# A nanobody against a RelE/StbE family toxin

The target was a type II toxin-antitoxin system mRNA interferase toxin of the RelE/StbE family, from the Parcubacteria group.

Target sequence: MRISRIYYTKHFNRAYKKFSKDIQQQVRDREALFLADCFDSRLETHKLGGKLKGFWVFSITRKYRILFVFEDNKEVTFLDIDDHDLYR

Starting nanobody, numbered sequentially along the chain: QVQLQESGGGSVQAGGSLRLSCVASGSFSEKQPVDWYRQAPGKQRELVAGIFLGILTDYGDFVKGRFTISRDNAKNTVYLQMDSLKPEDTAVYYCAADADRFYRGGPAYWGHGTQVTVSS

The predicted pose of the binder on its target:
Amino acid sequence: MRISRIYYTKHFNRAYKKFSKDIQQQVRDREALFLADCFDSRLETHKLGGKLKGFWVFSITRKYRILFVFEDNKEVTFLDIDDHDLYR
Amino acid sequence: QVQLQESGGGSVQAGGSLRLSCVASGSFSEKQPVDWYRQAPGKQRELVAGIFLGILTDYGDFVKGRFTISRDNAKNTVYLQMDSLKPEDTAVYYCAADADRFYRGGPAYWGHGTQVTVSS
């Protein structure tokens, strides 16, 4: 599914700024894949359950994932980026 | 339309503890981001802690595990537990909430602030 627009929360922006330039570049590269097809197999995009029901994640690296939600009109909001073990 | 009121500020000696409260009125979703900021004289306002999606938390680097943000949805109240207080924690502490439920804005609603003073 092609994504038309990405919104960024303040929490996402604060988390992003704490990462190294290398991780930030990987975020940009993975964001490009996500815009073209948010279900690209390389992203391992999936829905969360439990306390985070209704939220989604996709992978940046083996360690880090982006937490997001779908909006209307093929738009999304990025909420956080952190260790994937925090979203299991 | 959210109104915020801080309480729990005061004077303590270094090493002491305070618990700040932020009571929200109006439509206040458990998913709506709420932050604590602080501002000392002559300094820029800085993030202390934030809570969003009801369970995810974020802290300023200077906190170093000394403060804990939490939320009681039944009381529409966000707390900041402040332990191991230092004189450099002396500031006015503000509660702030985002403009809407969509998680996309910065703070739009601010409380009036509560003074915290930490003596050596």
């Amino acid at each position: 599914m092609r994504i038309s627009r990405i919104y960024y929360t303040k929490h996402f922006n604060r988390a992003y700024k704490k990462f190294s330039k290398d991780i930030q570049q990987q975020v940009r590269d993975r964001e490009a894949l996500f815009l073209a097809d948010c279900f690209d197999s390389r992203l391992e995009t999936h829905k969360l359950g439990g306390k985070l029901k209704g939220f989604w994640v996709f992978s940046i690296t083996r360690k880090y994932r982006i937490l997001f939600v779908f909006e209307d009109n093929k738009e999304v909001t990025f909420l956080d980026i952190d260790d994937h073990d925090l979203y299991r | 339309q959210v109104q915020l009121q801080e309480s729990g500020g005061g004077s303590v000696q270094a090493g002491g503890s305070l618990r700040l409260s932020c009571v929200a009125s109006g439509s206040f979703s458990e998913k709506q981001p709420v932050d604590w900021y602080r501002q000392a004289p002559g300094k820029q306002r800085e993030l202390v802690a934030g809570i969003f999606l009801g369970i995810l938390t974020d802290y300023g680097d200077f906190v170093k595990g000394r403060f804990t943000i939490s939320r009681d949805n039944a009381k529409n109240t966000v707390y900041l537990q402040m332990d191991s207080l230092k004189p450099e924690d002396t500031a006015v502490y503000y509660c702030a909430a985002d403009a809407d439920r969509f998680y996309r804005g910065g703070p739009a609603y601010w409380g009036h602030g509560t003074q915290v003073t930490v003596s050596s």

None of these binders was made or tested, and every structure and effect on binding is a computed prediction.

## Round 1: Position 55

We began with phenylalanine in place of the binder's Ile55, in CDR2, which was expected to enhance affinity. Isoleucine had touched only the target's Leu52, while the ring also reached the target's Phe55 and Leu67, probably covering this hydrophobic patch better. The pose shifted too, bringing the binder's Leu56 against the target's His11 and Leu67. This design became the baseline.

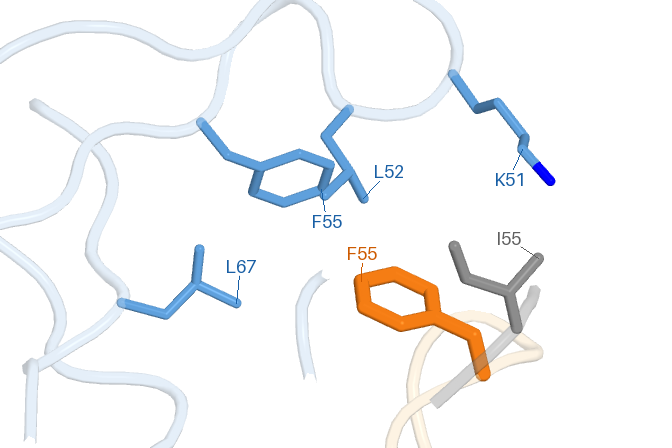
Phenylalanine (orange) in place of Ile55 (gray), with the target's Lys51, Leu52, Phe55 and Leu67 in blue. Each close-up shows one of several predicted models, with close polar atoms joined by dashes; the description keeps to bonds found in a majority of the models.

## Round 2: Positions 35 and 107

Glutamate in place of Asp35 in CDR1, together with serine in place of Pro107 in CDR3, was expected to reduce affinity. Glutamate kept aspartate's salt bridges to the target's Lys10 and Arg14, and serine gave up only a marginal contact with Lys10. Farther away, the binder's Phe55 lost its hold on the target's Phe55 and Leu67. That may have mattered, but we could not assign it to either substitution.

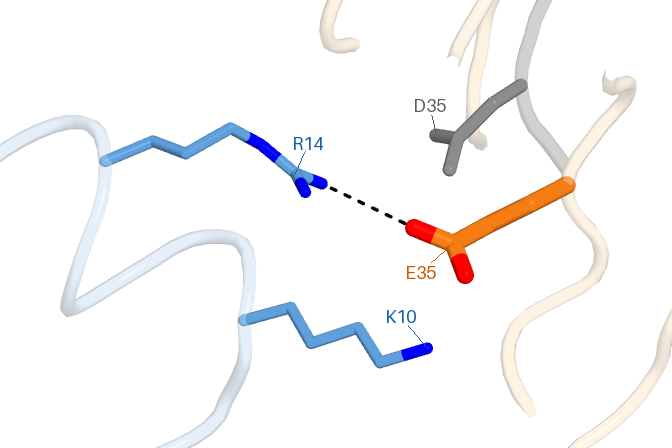
Glutamate in place of Asp35, with the target's Lys10 and Arg14.

## Round 3: Positions 33 and 52

Next came glutamate in place of Pro33 in CDR1 and leucine in place of Phe52 in CDR2, a pair expected to enhance affinity. Proline had only grazed the target's Lys10, whereas glutamate lay against it and formed a salt bridge with Arg14, a natural fit for this positively charged helix. Leucine kept phenylalanine's contact with the target's Thr9 but let go of Leu79, and the binder's Phe102 picked up both residues. The two substitutions went forward together as the baseline.

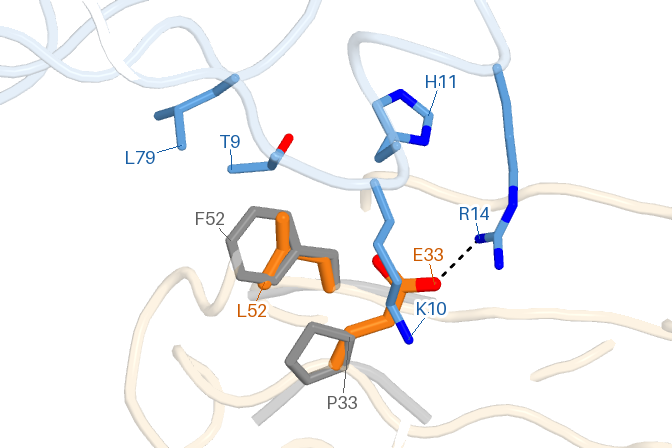
Glutamate in place of Pro33 and leucine in place of Phe52, with the target's Thr9, Lys10, His11, Arg14 and Leu79.

## Round 4: Position 33

With alanine in place of Glu33, the expectation was reduced affinity. The salt bridge to the target's Arg14 disappeared, and the packing against Lys10 dwindled to a light touch. Since only one residue changed, this suggested that the glutamate was useful in its own right.

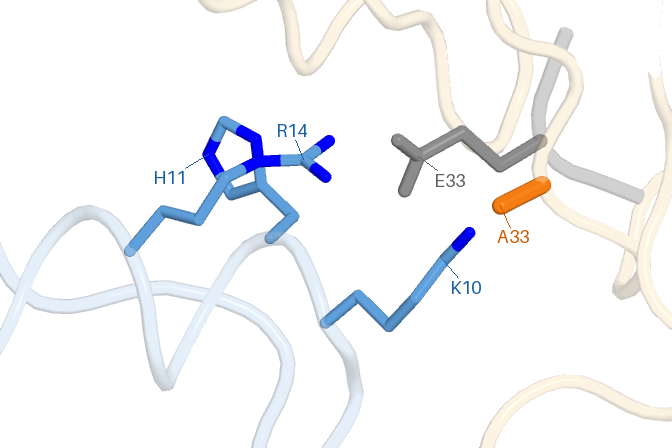
Alanine in place of Glu33, with the target's Lys10, His11 and Arg14.

## Round 5: Positions 58 and 102

Histidine in place of Asp58 in CDR2 and leucine in place of Phe102 in CDR3 were together expected to reduce affinity sharply. Aspartate had hydrogen-bonded to the target's His11 and formed a salt bridge with Arg14. Histidine still packed against Arg14 and hydrogen-bonded to it, but lost the salt bridge and His11. Phenylalanine had covered the target's Thr9, Val69, Thr77 and Leu79, while leucine reached just Tyr7 and Thr77. Either loss could have been costly.

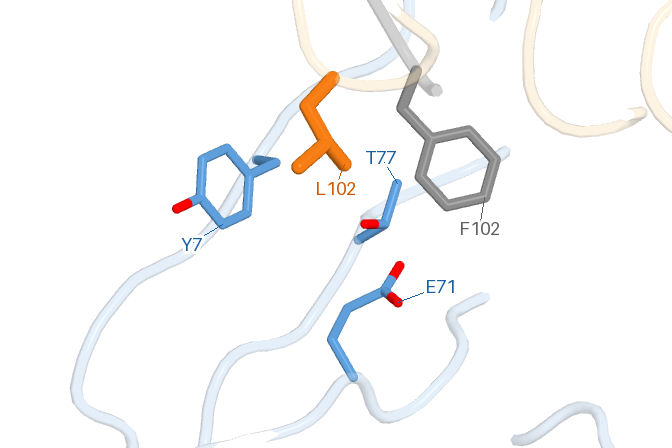
Leucine in place of Phe102, with the old binder overlaid on the new pose and the target's Tyr7, Glu71 and Thr77 shown.

## Round 6: Positions 98 and 101

In CDR3, tryptophan in place of Asp98 and histidine in place of Arg101 were expected to reduce affinity. Both original residues had formed salt bridges, Asp98 with the target's Lys10 and Arg101 with its Glu71. Now tryptophan merely rested on Lys10, while histidine contacted Tyr7 and hydrogen-bonded to Glu71. The pose shifted, and the binder's Glu33 and Asp35 lost their bridges to the target's Arg14. The new contacts apparently could not replace those charge pairs.

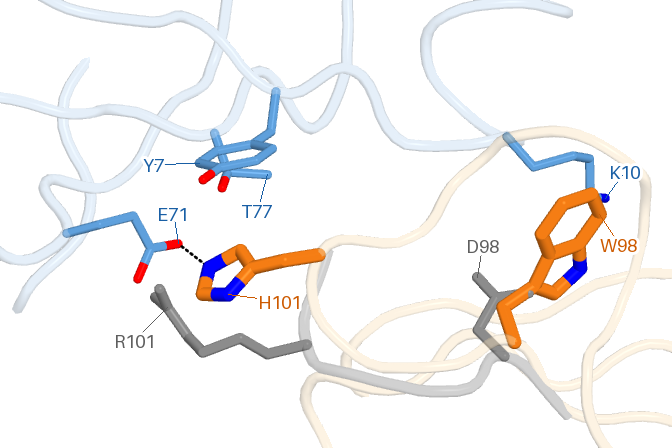
Tryptophan in place of Asp98 and histidine in place of Arg101, with the old binder overlaid on the new pose and the target's Tyr7, Lys10, Glu71 and Thr77 shown.

## Round 7: Position 58

Tyrosine in place of Asp58, on its own, brought a large expected reduction in affinity. The ring lay against the target's Arg14 and Lys18, but the salt bridge to Arg14 and the hydrogen bond to His11 were gone. The binder's Phe102 also slipped off the target's Thr9 and Leu79. We could infer that this site preferred a compact acid to a bulky ring.

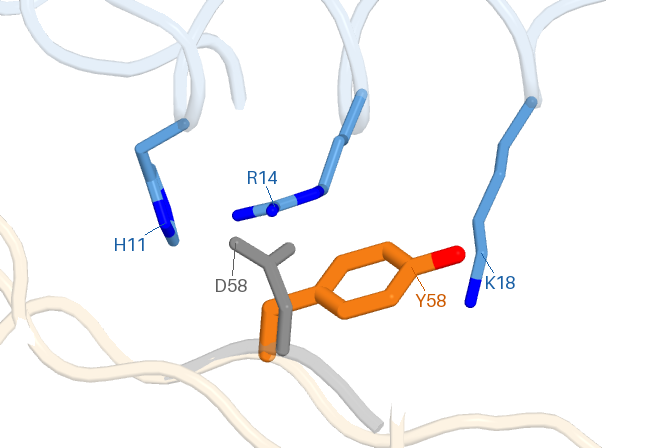
Tyrosine in place of Asp58, with the target's His11, Arg14 and Lys18.

## Round 8: Position 56

Phenylalanine in place of Leu56, in CDR2, was expected to reduce affinity. It retained leucine's contacts with the target's His11, Leu67 and Asp80 but missed Leu79, and the binder's neighboring Phe55 came away from Leu67. A rigid ring probably fitted this space less well.

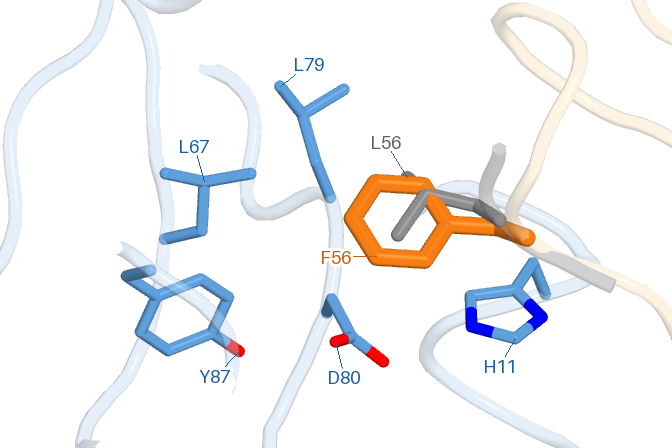
Phenylalanine in place of Leu56, with the target's His11, Leu67, Leu79, Asp80 and Tyr87.

## Round 9: Position 104

For glycine in place of Arg104, in CDR3, the expected effect was lower affinity. Arginine had rested on the target's Tyr7, and glycine made no lasting contact. Losing that packing was a likely cause, and glycine may also have loosened the loop.

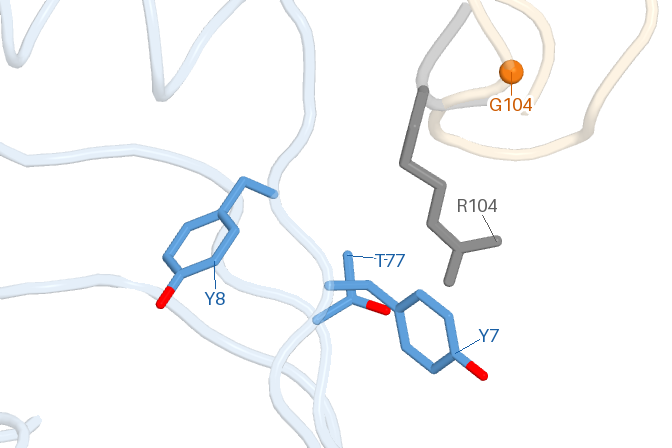
Glycine in place of Arg104, with the target's Tyr7, Tyr8 and Thr77.

## Round 10: Position 107

Glutamate in place of Pro107 was expected to enhance affinity. Proline had just brushed the target's Lys10, and glutamate had no consistent contact at all, although the binder's Tyr103 now packed against Lys10. The new side chain's contacts did not explain the gain, which may have come indirectly through the loop's shape or charge. This became the baseline.

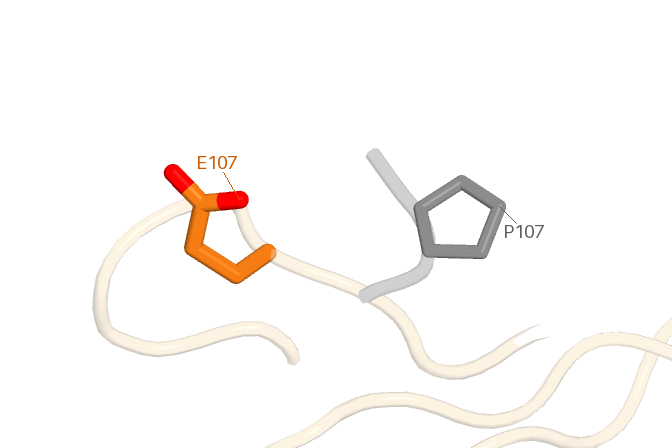
Glutamate in place of Pro107, with the old binder overlaid on the new pose and no target residue near enough to be drawn.

## Round 11: Position 52

Isoleucine in place of the binder's Leu52 was expected to reduce affinity. It kept the contact with the target's Thr9 and even added His11, so the contacts alone gave no explanation. Perhaps branching so close to the backbone was awkward here.

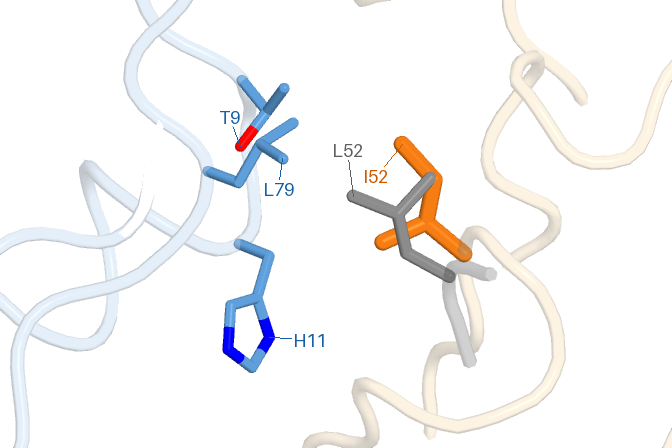
Isoleucine in place of the binder's Leu52, with the target's Thr9, His11 and Leu79.

## Round 12: Position 104

When we put isoleucine in place of Arg104, affinity was expected to fall. In this baseline, arginine both packed against and hydrogen-bonded to the target's Tyr7, and formed salt bridges with Glu71 and Glu75. Isoleucine preserved only the packing. Taken with glycine, this suggested that the site needed arginine's charged tip as well as its length.

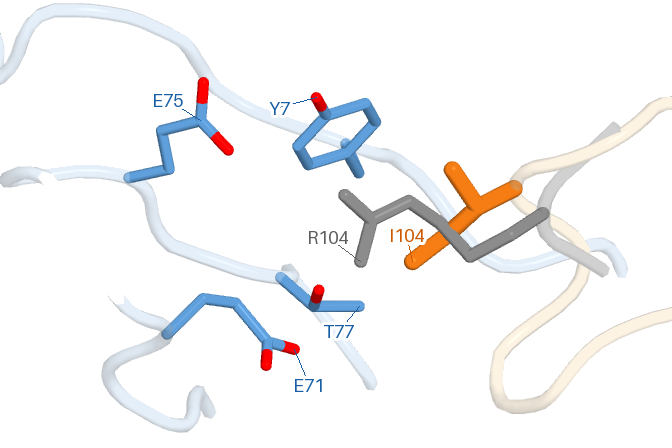
Isoleucine in place of Arg104, with the target's Tyr7, Glu71, Glu75 and Thr77.

## Round 13: Position 33

Reduced affinity was the expectation for serine in place of Glu33. Glutamate had packed against the target's Lys10, hydrogen-bonded to the backbone of His11 and paired with Arg14. Serine hardly reached Lys10. Like alanine, it apparently lacked the necessary length and charge.

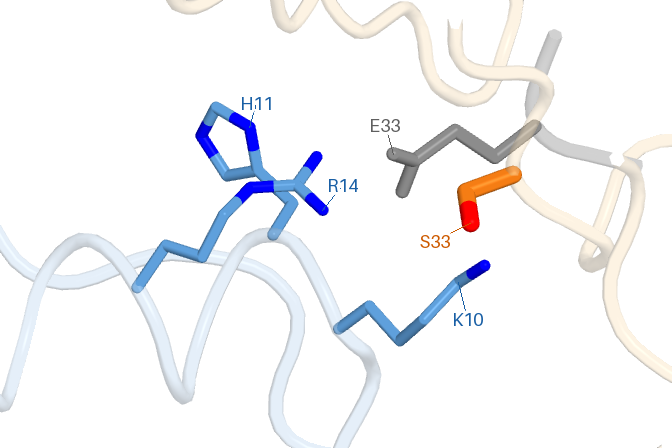
Serine in place of Glu33, with the target's Lys10, His11 and Arg14.

## Round 14: Positions 35 and 58

Tyrosine in place of Asp35, combined with serine in place of Asp58, was expected to reduce affinity. Tyrosine only skimmed the target's Lys10 and Arg14, where aspartate had formed salt bridges. Serine hydrogen-bonded to Arg14 but lost both the salt bridge and His11. Removing these acids from a basic surface was the likely cause, though we could not separate their shares.

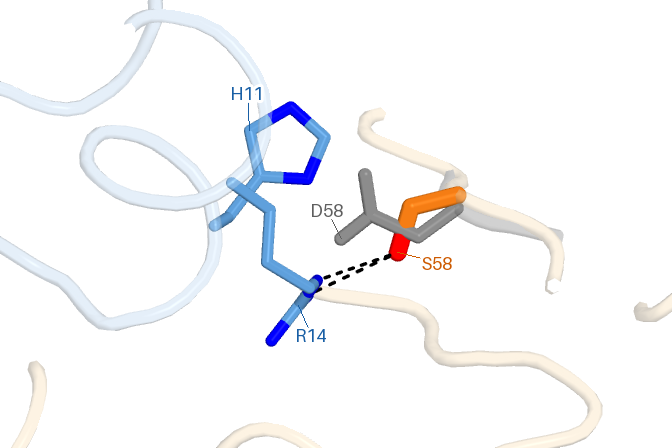
Serine in place of Asp58, with the target's His11 and Arg14.

## Round 15: Positions 35 and 52

Glutamine in place of Asp35 and isoleucine in place of the binder's Leu52 were expected to reduce affinity greatly. Isoleucine again touched the target's Thr9 and His11, while neutral glutamine lost the salt bridges to Lys10 and Arg14. Isoleucine alone had done less harm against this same baseline, so losing Asp35 probably deepened the drop.

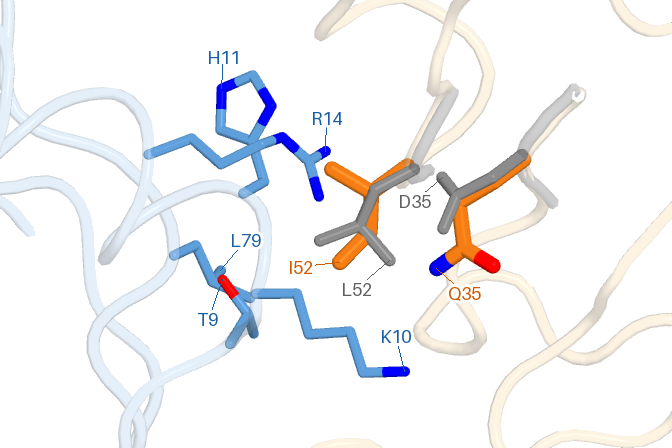
Glutamine in place of Asp35 and isoleucine in place of the binder's Leu52, with the target's Thr9, Lys10, His11, Arg14 and Leu79.

## Round 16: Position 103

With glutamate in place of Tyr103, in CDR3, affinity was expected to decline. Both side chains packed against the target's Lys10, so the contacts left the result unexplained. Glutamate formed no salt bridge, a reminder that an acid beside a lysine need not pair with it.

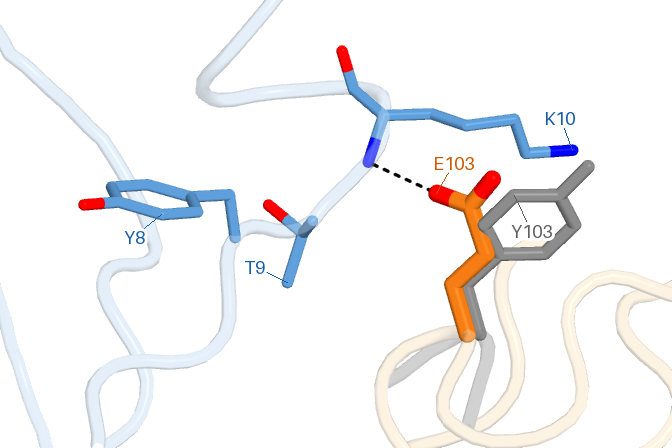
Glutamate in place of Tyr103, with the target's Tyr8, Thr9 and Lys10.

## Round 17: Positions 53 and 55

In CDR2, glycine in place of Leu53 and arginine in place of Phe55 gave a steep expected reduction in affinity. Glycine lost leucine's contacts with the target's Phe55 and Leu79. Arginine left the target's Leu52 and Leu67, where the ring had sat, and lay against Lys51. Together they uncovered much of the hydrophobic patch, which probably accounted for the drop.

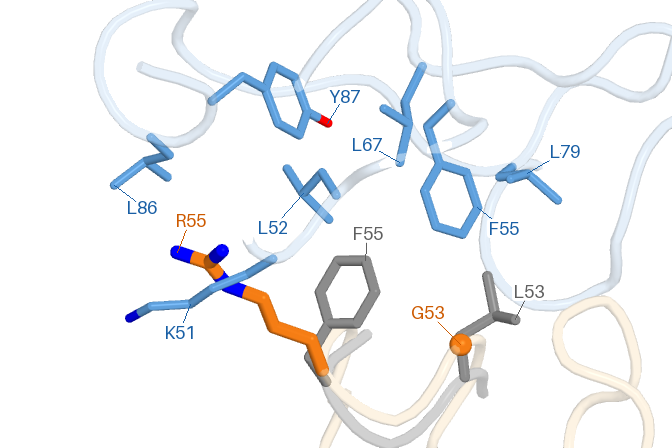
Glycine in place of Leu53 and arginine in place of the binder's Phe55, with target residues including Lys51, Leu52, Phe55, Leu67 and Leu79.

## Round 18: Positions 53 and 98

Phenylalanine in place of Leu53, along with tyrosine in place of Asp98, was expected to reduce affinity. Phenylalanine matched leucine's contacts with the target's Phe55 and Leu79, while tyrosine traded the salt bridge to Lys10 for packing. The binder's Phe102 also lost the target's Val69 and Leu79, and its Arg104 approached the like-charged Arg5. Any of these changes could have contributed.

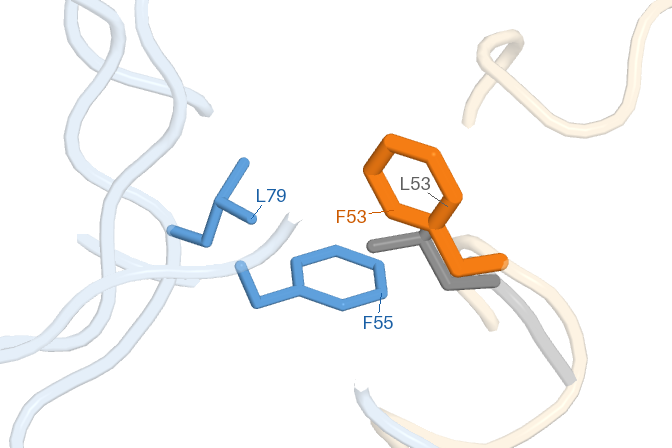
Phenylalanine in place of Leu53, with the target's Phe55 and Leu79.

## What this target wanted

The best design came from round 10 and carried four substitutions: Glu33, Leu52, Phe55 and Glu107. Its predicted affinity was far better than that of the starting nanobody, and its interface was modelled with confidence.

Final sequence: QVQLQESGGGSVQAGGSLRLSCVASGSFSEKQEVDWYRQAPGKQRELVAGILLGFLTDYGDFVKGRFTISRDNAKNTVYLQMDSLKPEDTAVYYCAADADRFYRGGEAYWGHGTQVTVSS

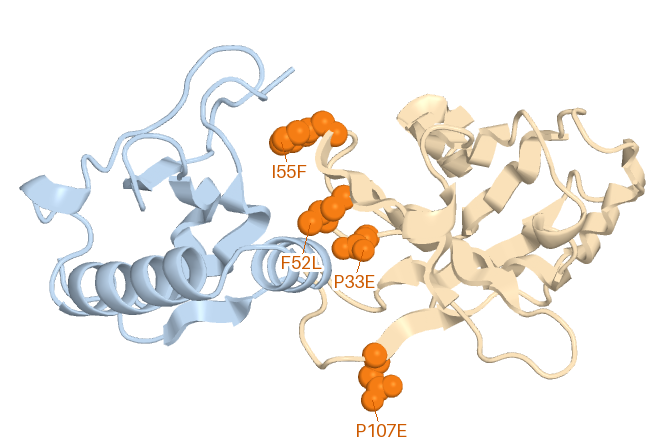
The final complex, with the target in pale blue, the binder in pale orange and the side chains that differ from the start as orange spheres.

Facing the target's Lys10, His11 and Arg14, the predictions favored acids: Glu33, Asp35, Asp58 and Asp98 on the binder, with framework Tyr37 and Leu47 also meeting Arg14. The evidence was clearest at 33 and 58, where single substitutions were tried. Facing the target's Glu71 and Glu75, they favored the binder's Arg101 and Arg104.

Over the hydrophobic surface formed by the target's Leu52, Phe55, Leu67, Val69 and Leu79, they favored nonpolar side chains of the right shape: leucine at binder positions 53 and 56, and phenylalanine at 55 and 102, although 53 and 102 were only ever changed in pairs. For less clear reasons, they also preferred leucine to isoleucine at 52, tyrosine at 103 and glutamate at 107.

The predictions argued against trading salt bridges for neutral packing, stripping hydrophobic side chains from CDR2, and assuming that a bigger side chain or an extra contact would help.